The target was a STAS domain-containing protein from Streptomycetaceae.

Target sequence: MTTHQPQPAAPGPLPVIAPHGDFDEDTLPPLEAQVREAVNAHGGLILDAANITFGDSTFLRLIMTTHQEADLRIAAPSPAITRLISIVGADQVLNIHPTVEAARSA

Starting antibody Fv, numbered sequentially along each chain: VH: QVELVQSGAEVKKPGESLKISCKGSGYNKDDSFIGWVRQAPGKGLEWMGIILVFAGLTRYSPSFQGQVTISADKSISTAYLQWSSLKASDTAMYYCATVVLRYYALEYWGQGTLVTVSS VL: DIALTQPASVSGSPGQSITISCTGTSSDGAVFNFFSWYQQHPGKAPKLMIYDASKRASGVSNRFSGSKSGNTASLTISGLQAEDEADYYCSSYVTSISAQVFGGGTKLTVL

Folding the sequences together gives this model.
């Protein structure tokens, strides 16, 4: 048995990112950086979407590409985000939860 | 300068297949949301469905679910509307339009493609 | 059944104002969101005039205005001109079916 070198700690629980406001090409970059950092450090994230008031196609692209590359869980989507996801059929593929607590337990 | 250019008019017989196109230019290429609208001769506008071009994701109006196929080729900024077996009742003008998701508004419209299906 | 109901036709004289109504109805209390209005001249594609119930699209004259009360949207055209003669369609996004719905259209005649 070789225990001289400690194993790296298991990754912690998924971080929660809870952005506020509208997201478009001009406002997306800080969120994109947070998402990329979470994916690199933890392999995924919980996106708390309760306070997102709108997202355009660049926001959807971030969501869809993150879903394809990592463990993305969407929690508590606002009415605007629920409509956005539904109108383009993304609700058929995304991992959506009614609460942050539910997203953690998934 | 957003432009949508649709393929030319078609005259077909019942049972034939058809794929018509809507090519976009002048906007963010991968971010397009394209809707399809039918207008039968002398009739009103009917919503058919939407496609998110970069992901190929679609949502059909209930009236058109299973009746047509909406698809896209993002590499050429083109959306498609397709029938596997045309019916006489498919005779109509077909429009594509850009969809502004914030307001669910059809902002820029193609010129229309007239499809005539007759024996 | 989910529907947007418009009058089949309206008419007015040059210089007058007219209003076209668009009422959402359903048997199950459907929510009608984001009313829009489109103008269509014969042989041409529709043109967006009003979005989000009351906002004018780019390049649309301030003679066109929109409003909403409950599930009824209204398009008002003031100072009618001959070129306003066209078909007018309302639309709304209906949450329960995740789809747009168009009204049946209203033919405006300028006499």

All structures and outcomes described here were predicted by computation, and none was measured.

## Variant 1

Heavy-chain R59->L/L101->Q was made on the starting design, the first template. R59 had formed a salt bridge with target D91, hydrogen-bonded to the S86 backbone and touched I87 and V88. L101 had rested against target L84 and I87.

The variant was predicted to bind less tightly than the template, which was kept. L59 reached only target I87, while Q101 hydrogen-bonded to target S57. The new polar contacts probably did not repay the lost charge pair and hydrophobic burial.

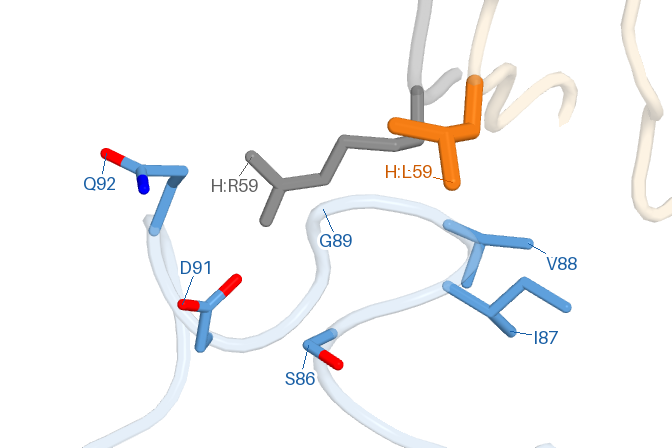
Heavy-chain R59->L, with the old side chain gray, the new one orange, and target residues including S86, I87 and D91 blue. These views use one predicted model apiece and draw its polar contacts as dashes; a bond that most other predictions lack is treated as absent in the text.

## Variant 2

Heavy-chain D30->E/D31->S changed CDR-H1. D30 had made a backbone hydrogen bond to target R61, while D31 had paired with that arginine and touched target S57.

Predicted binding was a tie, and the template stayed. E30 only grazed target R61, and S31 kept just the S57 contact. The D31 salt bridge therefore seemed dispensable in this setting.

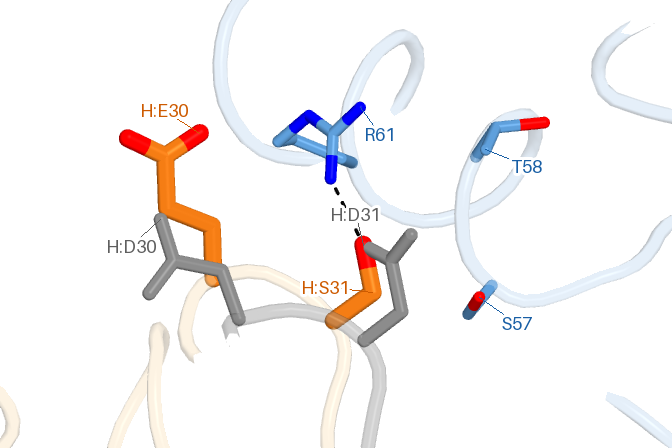
Heavy-chain D30->E/D31->S beside target S57, T58 and R61.

## Variant 3

Heavy-chain L57->V/R59->S shortened two CDR-H2 side chains. L57 had lain against target M64 and A90, and R59 had engaged target S86, I87, V88 and D91.

The pair was predicted to be strongly detrimental to binding and was dropped. Both new residues touched target V88, and S59 hydrogen-bonded to the target I87 backbone. Neither V57 nor heavy-chain F54 reached target M64, and the D91 salt bridge was gone, suggesting that this loop needed longer side chains.

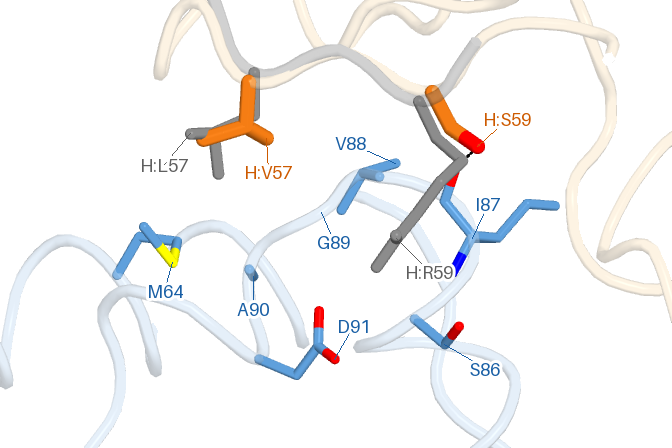
Heavy-chain L57->V/R59->S near target M64, I87, V88 and D91.

## Variant 4

Heavy-chain D31->T/F54->L replaced an aspartate that had contacted target S57 and R61, and a ring that had covered target R61 and M64.

The variant was expected to bind far less tightly, so the template remained. T31 made no steady contact, and L54 retained only target R61. Since serine had been tolerated at heavy-chain position 31, losing the broad aromatic surface was the likelier cause, though it was not tested alone.

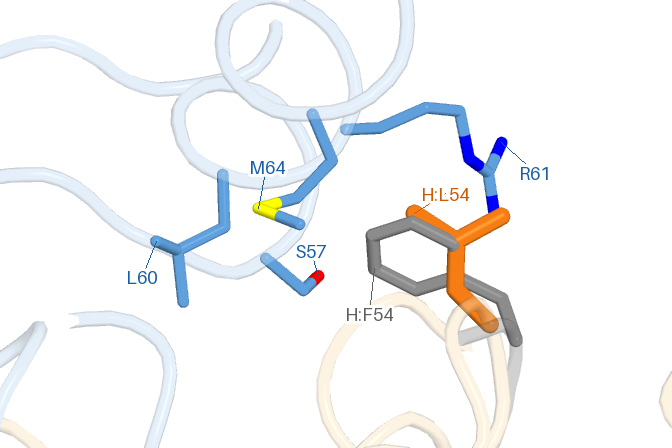
Heavy-chain F54->L with target S57, L60, R61 and M64.

## Variant 5

This variant combined heavy-chain R102->Y/light-chain S98->G. R102 had formed a salt bridge with target D22 and leaned on target F54, while S98 had touched target S86.

In predicted binding, the advantage went to the template, which was retained. Y102 still met target F54 but offered no charge to D22. G98 had no steady partner, and light-chain Y93 lost target R83 and I87. Any of these losses could have contributed.

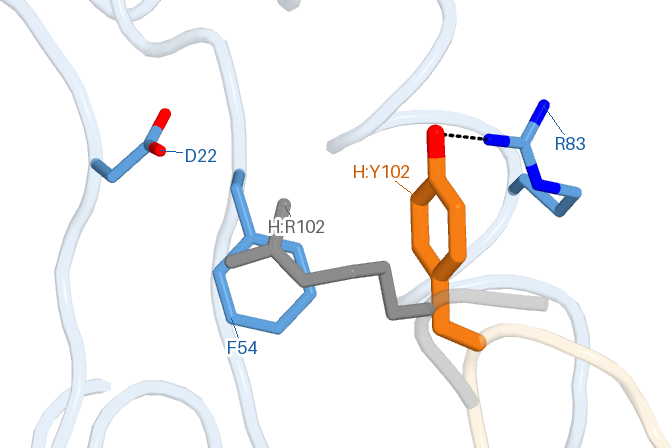
Heavy-chain R102->Y among target D22, F54 and R83.

## Variant 6

Heavy-chain D30->I/L57->Y altered the aspartate whose backbone had bonded to target R61 and the leucine beside target M64 and A90.

The substitutions were predicted to be detrimental to binding and were not kept. I30 scarcely reached target R61. Y57 touched target M64 and V88, while heavy-chain F54 lost M64, so the bulkier ring may have disturbed its neighbor's fit.

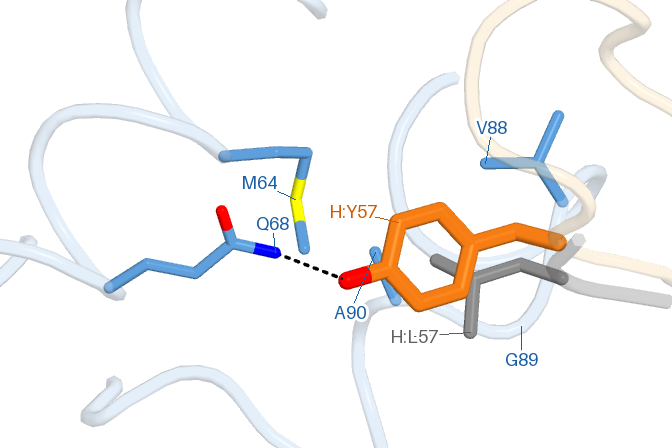
Heavy-chain L57->Y near target M64, V88 and A90.

## Variant 7

Heavy-chain K29->F/Y104->G added one ring and removed another. K29 had no steady target contact, whereas Y104 had rested on target I87.

The variant was predicted to bind more tightly and became the template. F29 stayed off the target, and G104 merely brushed target R83. However, the backbones of heavy-chain L101 and R102 now hydrogen-bonded to R83, and L101 traded target I87 for target F54. A rearranged CDR-H3 may have helped, but neither substitution could be credited alone.

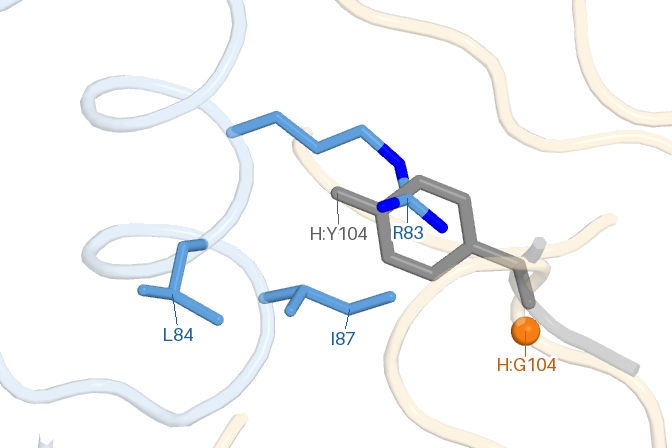
Heavy-chain Y104->G beside target R83, L84 and I87.

## Variant 8

Heavy-chain R102->M/Y103->D made CDR-H3 more negative. R102 had engaged target D22, F54 and R83, while Y103 had only skimmed R83.

Predicted binding favored the template by a wide margin, and it was kept. M102 lay against target F54, A80 and L84, and D103 hardly reached target I87. The added hydrophobic contact apparently could not offset the lost D22 salt bridge and the new acid.

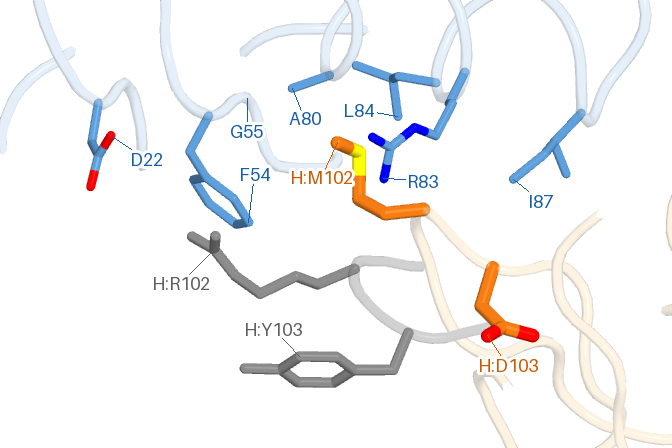
Heavy-chain R102->M/Y103->D with target D22, F54, A80, L84 and I87.

## Variant 9

Heavy-chain D31->F/L52->I replaced a salt-bridge partner of target R61 and a leucine that had touched target V88.

The pair was expected to be highly detrimental to binding and was discarded. The complex could not be modelled reliably, so no contacts were available to explain the result.

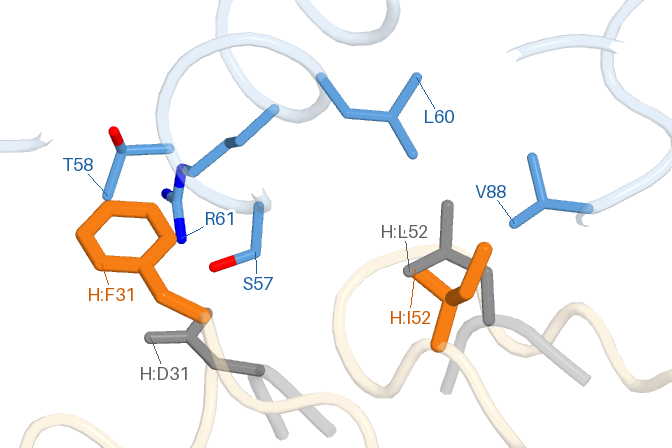
Heavy-chain D31->F/L52->I with target S57, L60, R61 and V88.

## Variant 10

Heavy-chain F54->E/L101->T made two hydrophobic positions polar. The phenylalanine had covered target L60, R61 and M64. The leucine had touched target F54 and L84, with its backbone bonded to R83.

The variant was predicted to bind much less tightly, leaving the template in place. Again, no dependable arrangement emerged. Loss of hydrophobic contact was a plausible cause, inferred from chemistry alone.

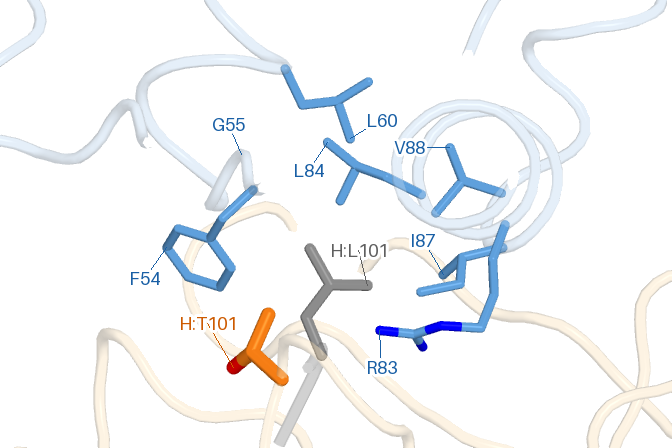
Heavy-chain L101->T with target F54, R83, L84 and I87.

## Variant 11

Heavy-chain R59->M/R102->D removed the arginines that had paired with target D91 and D22, respectively.

The template held a large advantage in computed binding and stayed. The antibody shifted on the target, placing M59 against target G89 and Q92, and D102 against target D56. The two salt bridges had probably helped to fix its orientation.

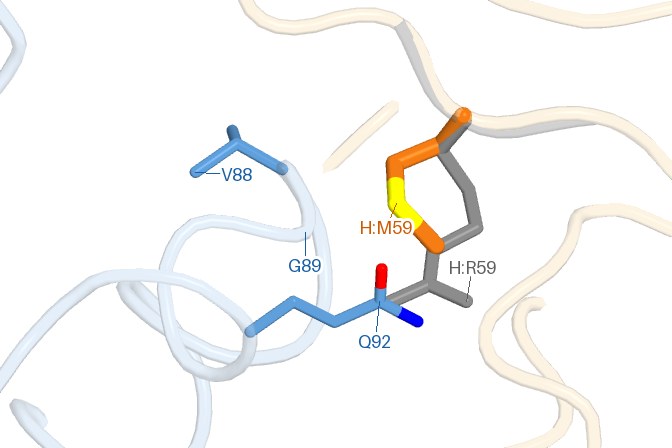
Heavy-chain R59->M near target V88, G89 and Q92, with the old binder laid onto the new pose.

## Variant 12

Heavy-chain D31->Q/T58->F changed an aspartate paired with target R61 and a threonine whose backbone had hydrogen-bonded to target Q92.

The substitutions were predicted to harm binding and were set aside. Q31 only brushed target S57, T58 and R61, while the F58 backbone bonded to that of target V88. Given the earlier tolerance of heavy-chain S31, a shift in CDR-H2 may have mattered more than the lost salt bridge.

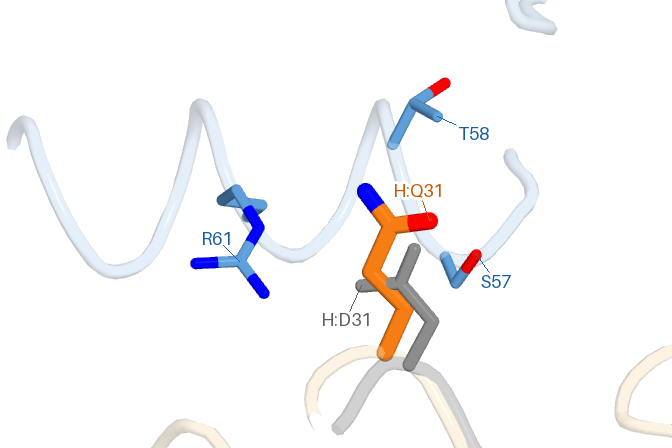
Heavy-chain D31->Q beside target S57, T58 and R61.

## Variant 13

Heavy-chain V100->D/light-chain T95->D placed acids at two positions that had made no steady target contact.

The variant was expected to bind more tightly and became the template. D95 formed a salt bridge with target R83, which also gained a hydrogen bond from light-chain N33 while losing those from the CDR-H3 backbone. D100 still had no steady partner on the target. The new charge pair was the simplest explanation, although an indirect effect of D100 remained possible.

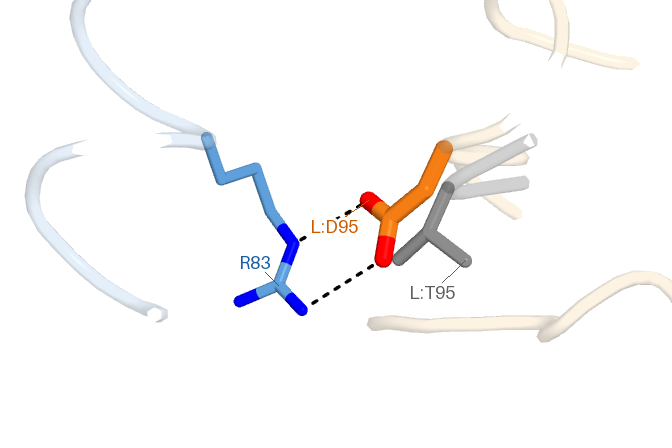
Light-chain T95->D next to target R83.

## Variant 14

Heavy-chain F33->V/G104->Y removed a ring that had touched target S57, L60 and V88, and returned tyrosine to a site where glycine had no steady contact.

In predicted binding, the advantage went to the variant, which became the template. V33 only grazed target V88, Y104 lay against target R83 and I87, and heavy-chain L101 moved from target I87 to D56 and S57. The smaller valine may have made room for that move while tyrosine covered I87, but their effects were not separated.

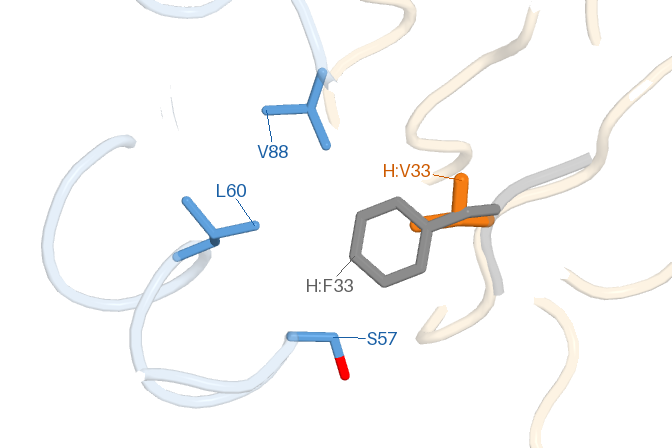
Heavy-chain F33->V near target S57, L60 and V88.

## Variant 15

Heavy-chain D30->S/Y104->L replaced an aspartate, by then salt-bridged to target R61, and the tyrosine lying on target R83 and I87.

The pair was predicted to be neutral for binding, so the template stayed. S30 hydrogen-bonded to target R61, L104 kept the contact with target I87, and heavy-chain L101 regained target F54. These contacts seemed adequate replacements for those lost.

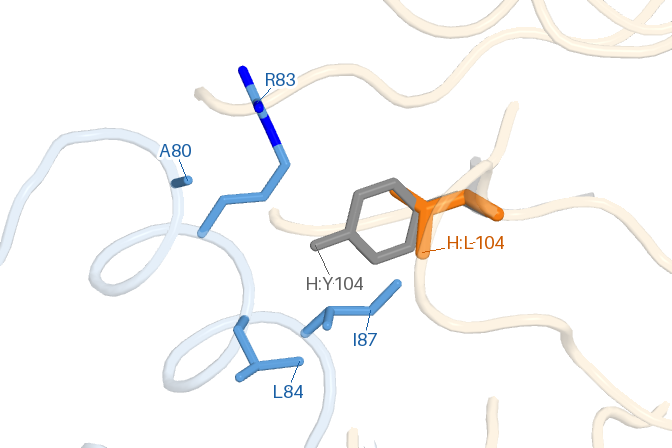
Heavy-chain Y104->L with target A80, R83, L84 and I87.

## What the predictions favored

The best design was variant 14, predicted to bind far better than the start. It carried heavy-chain K29->F/F33->V/V100->D and light-chain T95->D.

Final sequence: VH: QVELVQSGAEVKKPGESLKISCKGSGYNFDDSVIGWVRQAPGKGLEWMGIILVFAGLTRYSPSFQGQVTISADKSISTAYLQWSSLKASDTAMYYCATVDLRYYALEYWGQGTLVTVSS VL: DIALTQPASVSGSPGQSITISCTGTSSDGAVFNFFSWYQQHPGKAPKLMIYDASKRASGVSNRFSGSKSGNTASLTISGLQAEDEADYYCSSYVDSISAQVFGGGTKLTVL

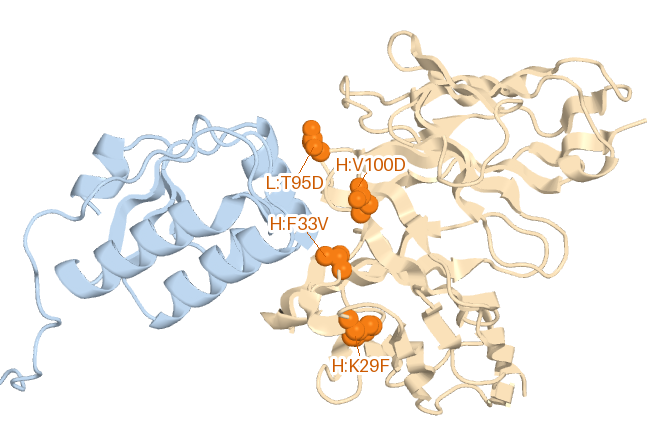
The final complex, with the target pale blue, the binder pale orange, and side chains differing from the start as orange spheres.

The predictions favored complementary charges around a hydrophobic center. Heavy-chain R59 and R102 paired with target D91 and D22, and light-chain D95 with target R83. The center suited an aromatic ring at heavy-chain position 54, over target L60, R61 and M64, and leucines at heavy-chain positions 52, 57 and 101, against target V88, M64 and L84, respectively. Light-chain F34 and Y93 and heavy-chain Y104 added rings around target R83 and I87.

Heavy-chain D30 and D31 both paired with target R61, though each accepted serine in one variant. Heavy-chain position 104 tolerated leucine or glycine in the combinations tried, and position 33 did not need a ring.

The predictions argued against replacing either key arginine, making heavy-chain positions 54 or 101 polar, or resizing heavy-chain L57. Because every variant carried two substitutions, these preferences for single positions remained inferences.